The target is a sugar-binding domain-containing protein from Anaerobutyricum hallii.

Target sequence: MPDCSLWIGNLSRNTILYRSGSLKEEDFIELEEKGAVGDVCTCFFDARGEAVSSSFAKRRISITLEELKKIPCKIGVASGLEKKEALHAALLGEYINILYADEELGKELIAI

Starting minibinder sequence: SSKRQVLIIKDKKDNKIKYVEFIDSDDPEEVAKEFKKAMEEFQKETGQYSKEEIEKAAKVVKDFVKNN

The two are predicted to dock like this:
């Protein structure tokens, strides 16, 4: 998909991915134990931006994080301080290179 | 005013934040215009991001503002 917009999710039971039942409790616990803090295109990464392997990932057909990094223009849009850790990790992992975010979130990310 | 947004642009060569701009508008067309202007200035200075990429990104931001 040539769409350059990306949704960055944080690891939370309040996400649509969890509430819809696509990410089950067992999957959540596995990801949490492995240090996952967020996802892009349902591919999870840790606080350093490194991919986290999981049983959930094995059940899906999706772009890999390695393939995603090769896309030259990746814009993320985000709001809410709860996304701070996930967005910081996504920036480190090079999964986004342009961010448009609410001021409060943006200021926190600039300060890191 | 209390709902300002932040545009952050990273340099693709070293993955470092090189441009930060605060946008104080909730009008999708104005935001897209300011965003595009910032990206064009960055492109002039660095050679990064094509005109096509800038237009696509501006559309993403415009759509985001419309829906929020």
């Amino acid at each position: 998909m040539p769409d350059c917009s990306l949704w960055i999710g944080n690891l939370s039971r309040n996400t649509i991915l969890y509430r819809s039942g696509s990410l089950k409790e067992e999957d959540f616990i596995e990801l949490e134990e492995k240090g996952a803090v967020g996802d892009v295109c349902t591919c999870f990464f840790d606080a350093r931006g490194e991919a986290v392997s999981s049983s959930f990932a094995k059940r899906r057909i999706s772009i890999t994080l390695e393939e995603l990094k090769k896309i030259p223009c990746k814009i993320g849009v985000a709001s809410g301080l709860e996304k701070k850790e996930a967005l910081h990790a996504a920036l480190l992992g090079e999964y986004i290179n342009i961010l448009y975010a609410d001021e409060e979130l943006g200021k926190e990310l600039i300060a890191i | 005013s209390s709902k300002r947004q932040v545009l952050i642009i990273k340099d693709k060569k070293d993955n470092k934040i090189k441009y930060v701009e605060f946008i104080d508008s909730d009008d999708p067309e104005e935001v897209a215009k300011e965003f595009k202007k910032a990206m064009e200035e960055f492109q002039k200075e660095t050679g990064q991001y094509s005109k096509e990429e800038i237009e696509k990104a501006a559309k993403v931001v415009k759509d985001f503002v419309k829906n929020n």

All structures here are computed, and each swap's effect is inferred from a prediction rather than measured.

## Step 1: Positions 12, 49 and 61

Lys12Ile + Tyr49Asp + Val61Trp makes the modelled interaction much weaker than that of the starting design, our reference. In the reference, binder Lys12 hydrogen-bonds to the backbone of target Pro72, Tyr49 lies against target Cys73 and Ile98, and Val61 meets target Tyr100. The variant cannot be placed reliably, so its contacts are unknown. A charge on a nonpolar patch or an oversized ring could each be responsible.

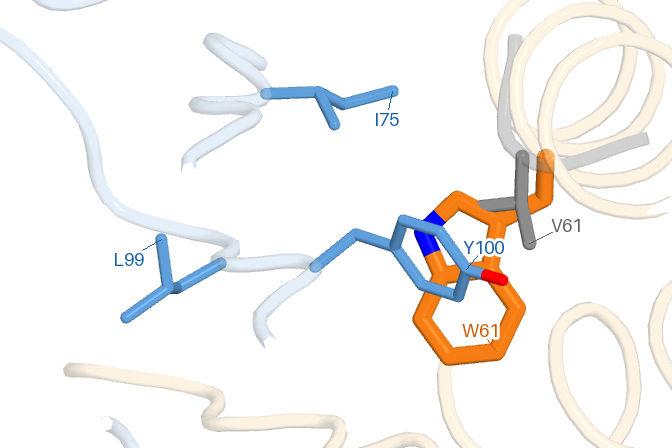
Val61Trp, with the old side chain in gray, the new one in orange, and target Ile75, Leu99 and Tyr100 in blue. The close-ups each come from a single predicted structure, whose polar contacts are dashed; only those that persist from model to model count as bonds in the text.

## Step 2: Positions 6, 8 and 60

Val6Tyr + Ile8Val + Val60Gln gives a large predicted loss. Val6 and Ile8, in the binder's first strand, pair backbone to backbone with target Ala101 and Leu99, while Val60 in its second helix touches target Ser5 and Ile75. No dependable pose emerges. Resizing the strand's side chains may disturb the pairing, although the polar glutamine is also a suspect.

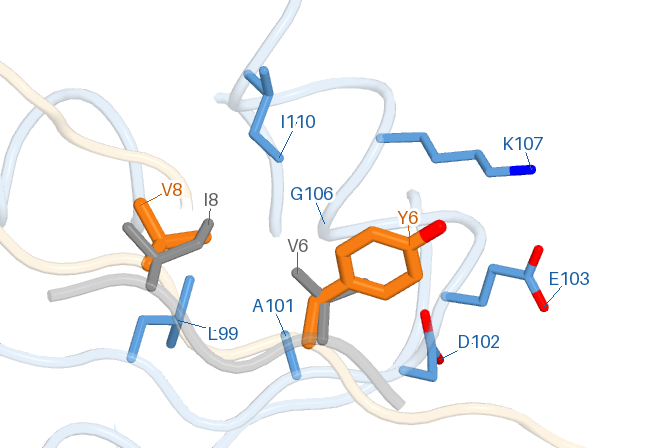
Val6Tyr and Ile8Val with target Leu99, Ala101, Glu103, Gly106 and Ile110.

## Step 3: Positions 4, 49 and 61

With Arg4Leu + Tyr49Asp + Val61Gln, the modelled interaction weakens sharply and the binder's placement becomes uncertain. Leucine cannot reproduce the salt bridge from binder Arg4 to target Glu103, and the other swaps put polar groups where the reference covers target Ile98 and Tyr100. Tyr49Asp recurs from step 1, but is never tested alone.

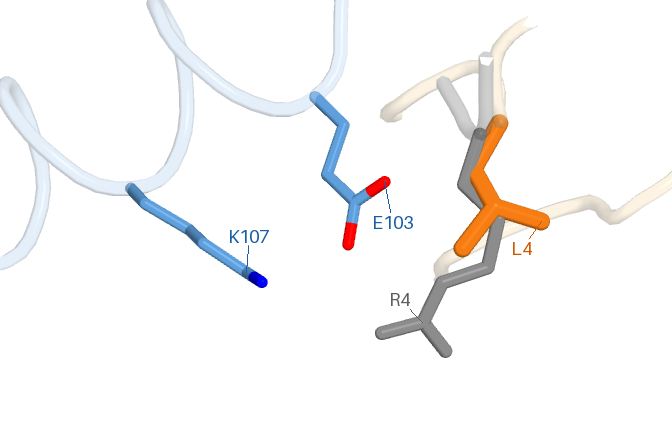
Arg4Leu with target Glu103 and Lys107.

## Step 4: Positions 15, 53 and 56

Asn15Gly + Glu53Asp + Lys56Arg leaves the modelled interaction about the same, so the reference stands. Glycine gives up Asn15's hydrogen bond to the target Leu91 backbone and its contact with target Glu94. In the binder's second helix, Asp53 still reaches target Cys73, and Arg56, like the lysine, only grazes target Cys4. Binder Ile23 gains contact with target Tyr100. Asn15's contacts seem dispensable, unless something compensates for them.

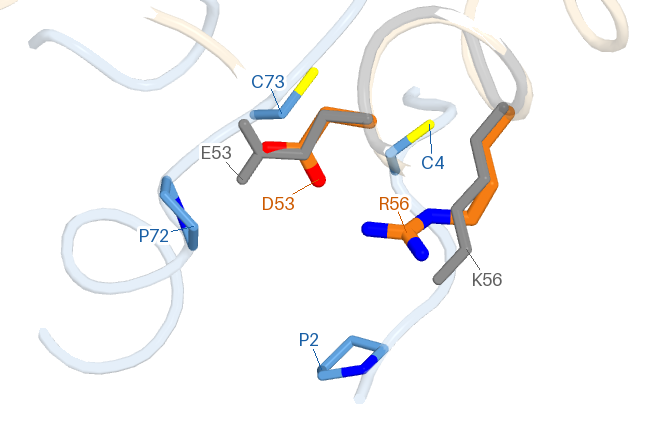
Glu53Asp and Lys56Arg with target Pro2, Cys4, Pro72 and Cys73.

## Step 5: Positions 6 and 10

Val6Ile + Lys10Gln brings no appreciable predicted change and is not kept. Both binder positions retain their backbone pairing, and Ile6 adds packing against target Ala101. Gln10 hydrogen-bonds to the target Leu91 backbone just as lysine does, which suggests that the positive charge here is not essential.

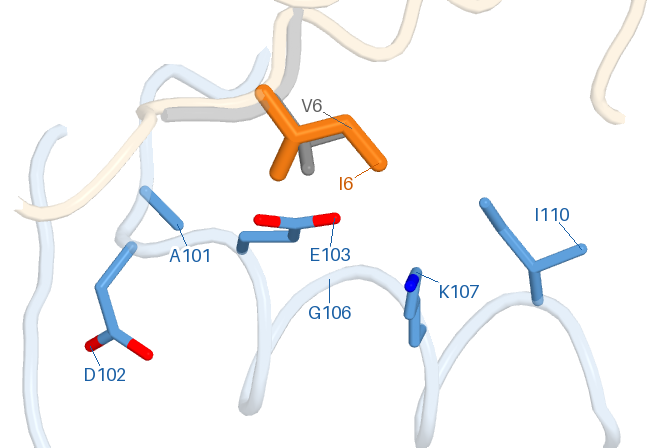
Val6Ile with target Ala101, Glu103 and Gly106.

## Step 6: Positions 22 and 31

Phe22His + Val31Trp produces a predicted loss. Phe22, in the binder's second strand, rests against target Glu103 and Lys107, whereas the smaller, more polar histidine makes no lasting contact. Trp31, in the first helix, keeps valine's contact with target Tyr100, but binder Gln5 loses its hydrogen bond to the target Asp102 backbone. Either lost packing or crowding could account for the result.

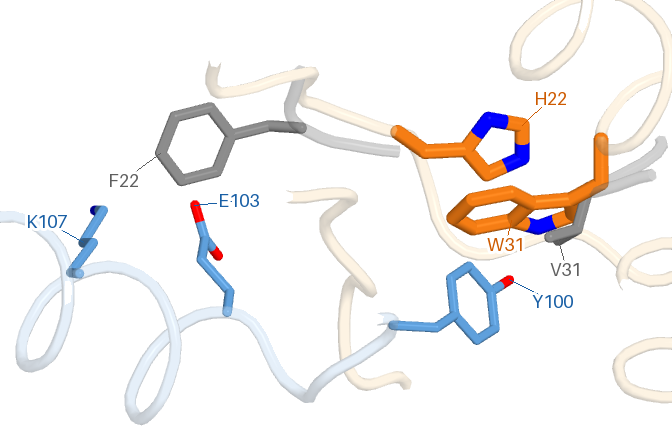
Phe22His and Val31Trp with target Tyr100, Glu103 and Lys107.

## Step 7: Positions 57 and 65

The modelled interaction gets weaker with Ala57Asn + Val65Ile. Both positions in the binder's second helix keep their target partners, Ile75 and Tyr100 respectively, so the contacts do not explain the loss. Asparagine may simply be a poor neighbour for a nonpolar isoleucine.

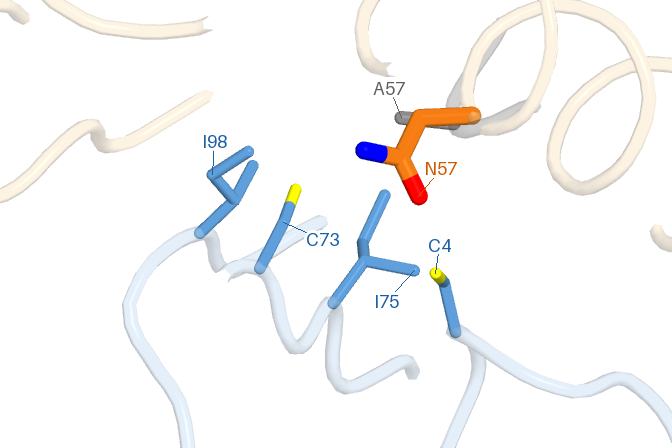
Ala57Asn with target Cys4, Cys73, Ile75 and Ile98.

## Step 8: Positions 5, 7 and 20

Gln5Val + Leu7Tyr + Val20Met causes a large predicted loss, with no trustworthy pose. Valine cannot make Gln5's side-chain hydrogen bond to the target Asp102 backbone. In the reference, binder Leu7 only brushes target Ile98 and Leu99, and Val20 sits against target Ile110. Larger residues may not fit there, but the effects cannot be separated.

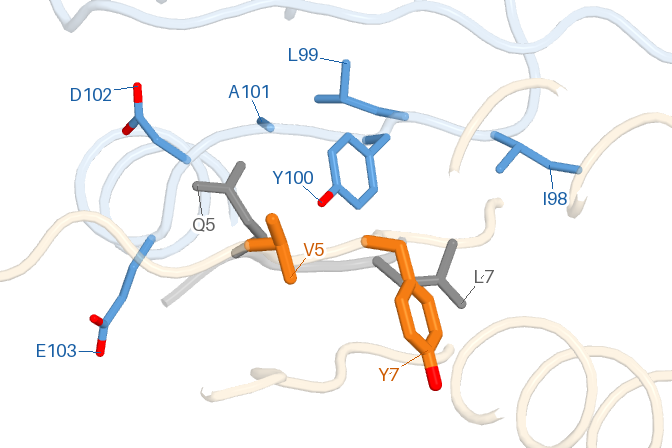
Gln5Val and Leu7Tyr with target residues Ile98 through Glu103.

## Step 9: Positions 23, 56 and 64

Ile23Met + Lys56Arg + Phe64Tyr makes the modelled interaction much stronger, and this design becomes the reference. Tyr64 preserves phenylalanine's packing against target Val77 and Tyr100 and adds a hydrogen bond to the target Ala78 backbone. The flexible Met23, in a binder loop, settles onto target Tyr100, which isoleucine hardly reaches, while Arg56 stays peripheral. Binder Ile9 and Lys12 also gain contacts with target Ile98 and Asn97, respectively. A hydroxyl that finds a backbone partner without sacrificing ring packing is an attractive explanation, though no variant isolates it.

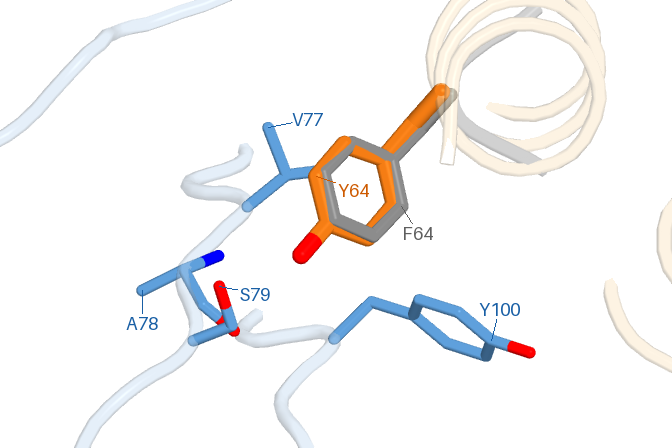
Phe64Tyr with target Val77, Ala78, Ser79 and Tyr100.

## Step 10: Positions 12 and 64

Against the new reference, Lys12Ile + Tyr64Leu is a large predicted loss. Ile12 loses the hydrogen bond to the target Pro72 backbone. Leu64 touches target Ser5, Trp7 and Val77 but gives up Tyr100 and the bond to Ala78, and binder Met23 leaves that tyrosine too. Both swaps remove a polar anchor to the target backbone, so either may matter.

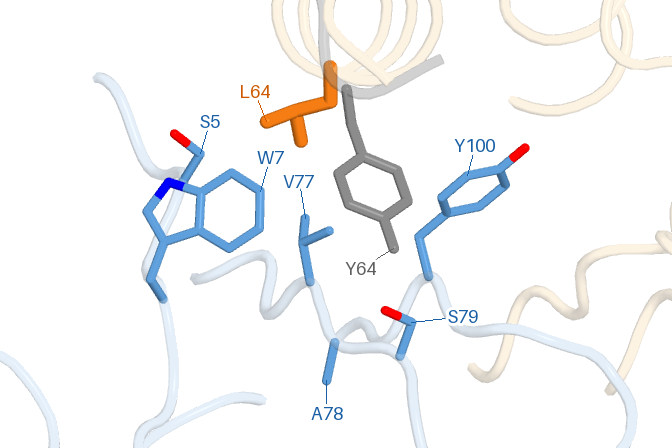
Tyr64Leu with target Ser5, Trp7, Val77, Ala78 and Tyr100.

## Step 11: Positions 8 and 9

Ile8Ser + Ile9Leu weakens the modelled interaction greatly. Ser8 still pairs with target Leu99 but no longer reaches target Ile110, while Leu9 keeps the contact with target Ile98. Binder Lys10 loses its backbone pairing with target Asn97, although it gains a salt bridge to target Glu94. A plausible reading is that Ile8's nonpolar bulk helps seat the whole strand.

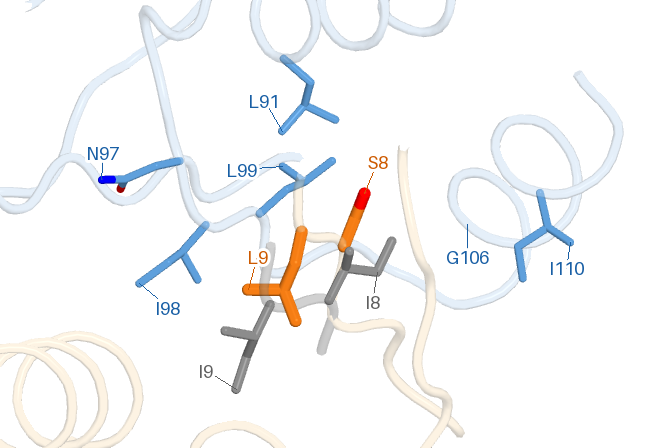
Ile8Ser and Ile9Leu with target Asn97, Ile98, Leu99 and Ile110.

## Step 12: Positions 2, 5 and 10

Ser2Asp + Gln5Arg + Lys10His leads to a large predicted loss. Binder position 2 stays off the target, and His10 reproduces lysine's contacts. Arg5 keeps target Tyr100 but loses Ala101 and Asp102, hydrogen bond included, and binder Ile8 slips off target Ile110. The contacts point toward position 5, without proving it.

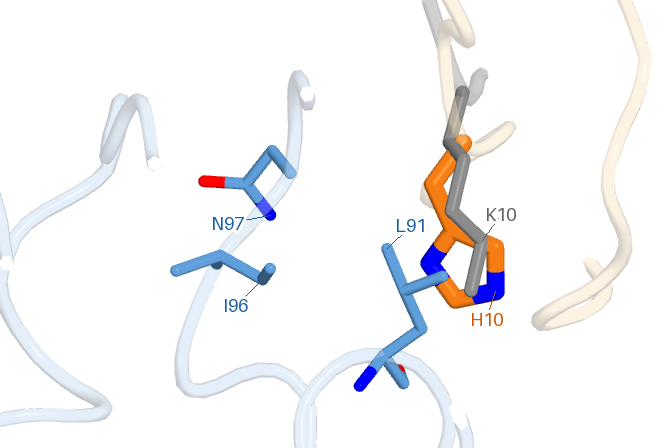
Lys10His with target Leu91, Ile96 and Asn97.

## Step 13: Positions 4, 7 and 64

After Arg4Glu + Leu7Asp + Tyr64Phe, the modelled interaction is far weaker and no pose can be trusted. Glu4 would put a negative charge beside target Glu103, arginine's salt-bridge partner, and Asp7 another near the nonpolar target Ile98 and Leu99. Phe64 lacks the hydroxyl for target Ala78, yet the starting design docks with it, so the new charges probably contribute.

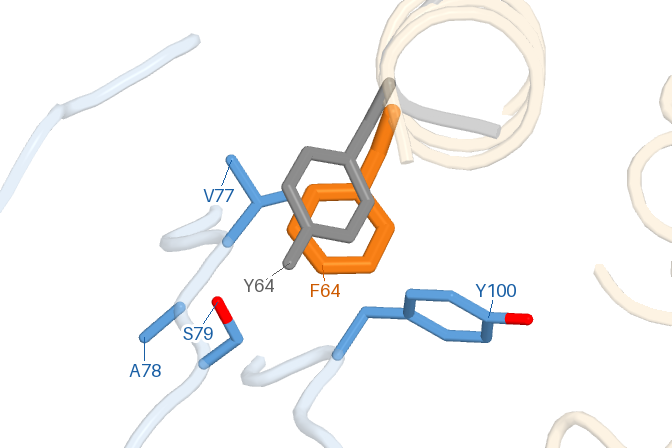
Tyr64Phe, laid onto the earlier design's pose, with target Val77, Ala78, Ser79 and Tyr100.

## Step 14: Positions 53 and 60

Glu53Val + Val60Asn results in a large predicted loss. Val53 retains target Cys73 but not Pro72, and binder Lys12 loses its hold on target Pro72 and Asn97. Asn60 trades packing against target Ser5 and Ile75 for a hydrogen bond to target Asp3. That bond apparently does not repay the lost contacts, consistent with step 2, where position 60 also turns polar.

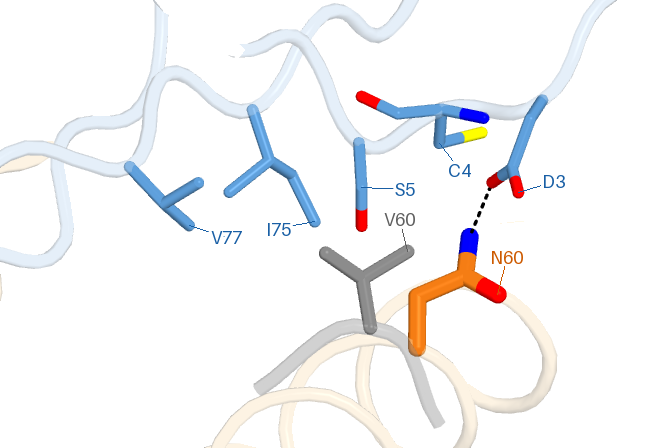
Val60Asn with target Asp3, Ser5 and Ile75.

## Step 15: Positions 15 and 57

With Asn15Arg + Ala57Trp, the modelled interaction gets much weaker. Arg15 forms a salt bridge with target Glu94 but drops the hydrogen bond to target Leu91. Trp57 spreads beyond alanine's partner, target Ile75, onto Cys73 and Ile98. Meanwhile binder Val6, Ile8 and Lys12 lose contacts with target Gly106, Ile110 and Pro72, respectively. The bulky ring may gain local contact by levering the rest of the binder away.

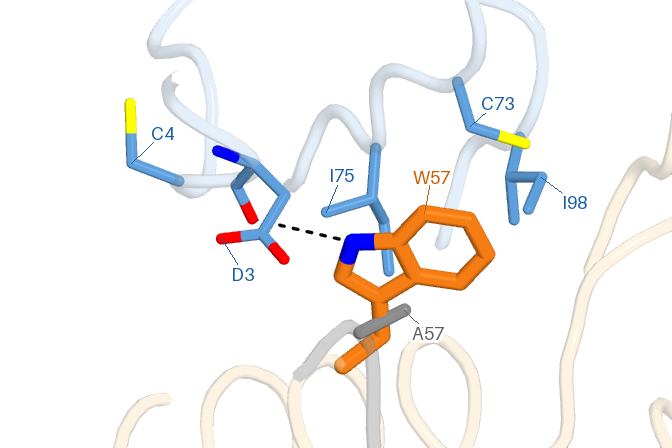
Ala57Trp with target Cys73, Ile75 and Ile98.

## Step 16: Positions 5, 6 and 10

Gln5Phe + Val6Trp + Lys10Tyr gives a large predicted loss. The backbone pairing survives, and Trp6 reaches along the target helix from Glu103 to Ile110. However, Phe5 cannot hydrogen-bond to target Asp102, and Tyr10 loses target Leu91 altogether. These rings may together be too bulky for the strand to sit well.

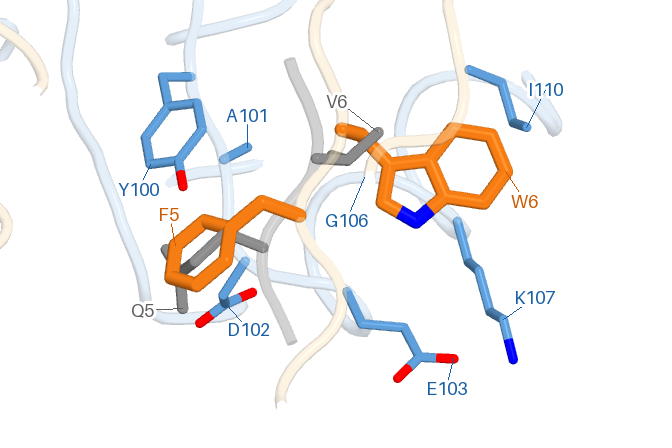
Val6Trp and Gln5Phe with target Tyr100, Asp102, Glu103, Lys107 and Ile110.

## Step 17: Positions 7, 57 and 65

Leu7Tyr + Ala57Leu + Val65Ile severely weakens the modelled interaction, leaving the pose unresolved. In the reference, binder Leu7 skims the target strand, Ala57 meets target Ile75, and Val65 meets target Tyr100. Every swap adds bulk, and each position is also enlarged in an earlier losing variant, so crowding is a reasonable inference.

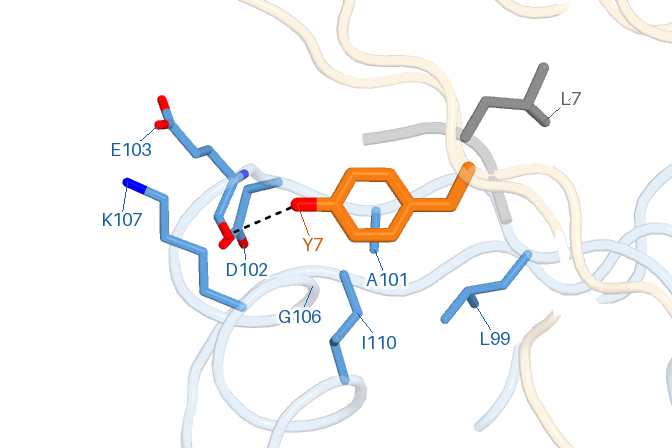
Leu7Tyr with target Leu99, Ala101, Glu103, Gly106 and Ile110.

## Step 18: Positions 5 and 10

Gln5Asp + Lys10Leu yields a predicted gain and becomes the reference. Asp5 gives up the bond to the target Asp102 backbone and instead hydrogen-bonds to target Tyr100. Leu10 loses lysine's hydrogen bond to target Leu91 but still lies against that residue, a good nonpolar match, and stays paired with target Asn97. Binder Leu7, Ile8 and Ile17 gain contacts with target Tyr100, Gly106 and Ile110, respectively. The strands seem to seat more closely, though neither swap can take sole credit.

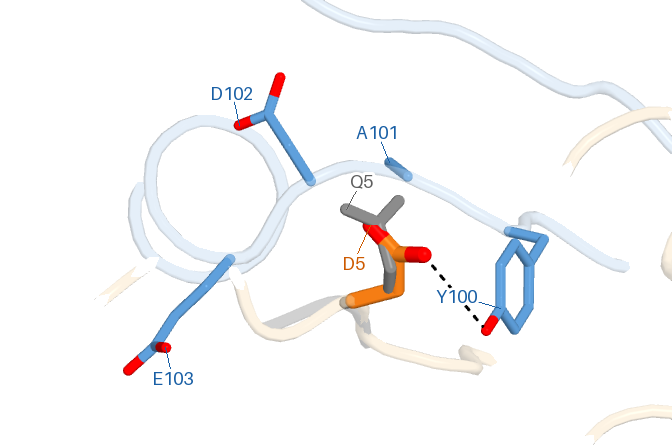
Gln5Asp with target Tyr100, Ala101, Asp102 and Glu103.

## Step 19: Positions 5, 8 and 53

Asp5Lys + Ile8Lys + Glu53Phe brings a large predicted loss, and the binder shifts. Lys5 loses the hydrogen bond to target Tyr100. Lys8 loses the backbone pairing with target Leu99, along with isoleucine's packing against Leu99, Gly106 and Ile110. Phe53 spreads over target Cys73, Asn97 and Ile98 without rescuing the design. The cost of burying a charge at position 8 may well displace the strand.

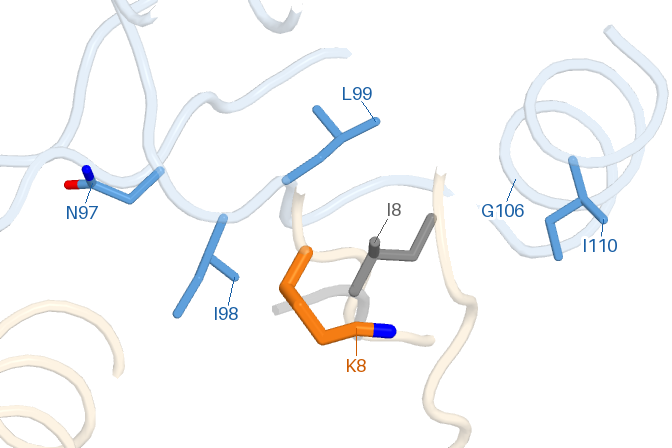
Ile8Lys with target Asn97, Ile98, Leu99, Gly106 and Ile110.

## The final design

The best design is the reference from step 18, carrying Gln5Asp + Lys10Leu + Ile23Met + Lys56Arg + Phe64Tyr. Its modelled interaction is much stronger than the starting design's, and its interface is confidently predicted.

Final sequence: SSKRDVLIILDKKDNKIKYVEFMDSDDPEEVAKEFKKAMEEFQKETGQYSKEEIERAAKVVKDYVKNN

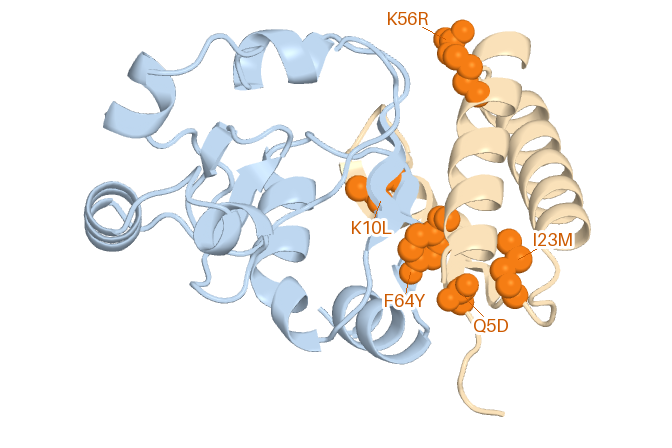
The final complex, with the target in pale blue, the binder in pale orange, and side chains that differ from the start as orange spheres.

## What this target wants

The predictions favor a binder strand that pairs with the target backbone, with binder positions 4, 6, 8 and 10 facing target Glu103, Ala101, Leu99 and Asn97. Along it they favor arginine at 4 for the salt bridge, valine or isoleucine at 6, isoleucine at 8, and aspartate at 5 together with leucine at 10. Binder Lys12 anchors the following loop to target Pro72, and binder Phe22 covers the target helix at Glu103 and Lys107.

They also favor snug nonpolar cover over target Ile75, Ile98 and Tyr100. The binder supplies this with Met23, Val31, Phe35, Met39 and Tyr49, plus compact side chains in its second helix: alanine at 57 and valines at 60, 61 and 65. Tyrosine at 64 combines ring packing with a hydrogen bond to target Ala78.

The swaps to avoid appear to be extra bulk at binder positions 7 and 57, polar or charged side chains at 8 and 60, aspartate at 49, and positive charge at 5. Because every step combines swaps, these preferences remain inferences. Repeatedly, though, a new local contact accompanies a predicted loss when the binder's first strand or the loop after it loses its hold.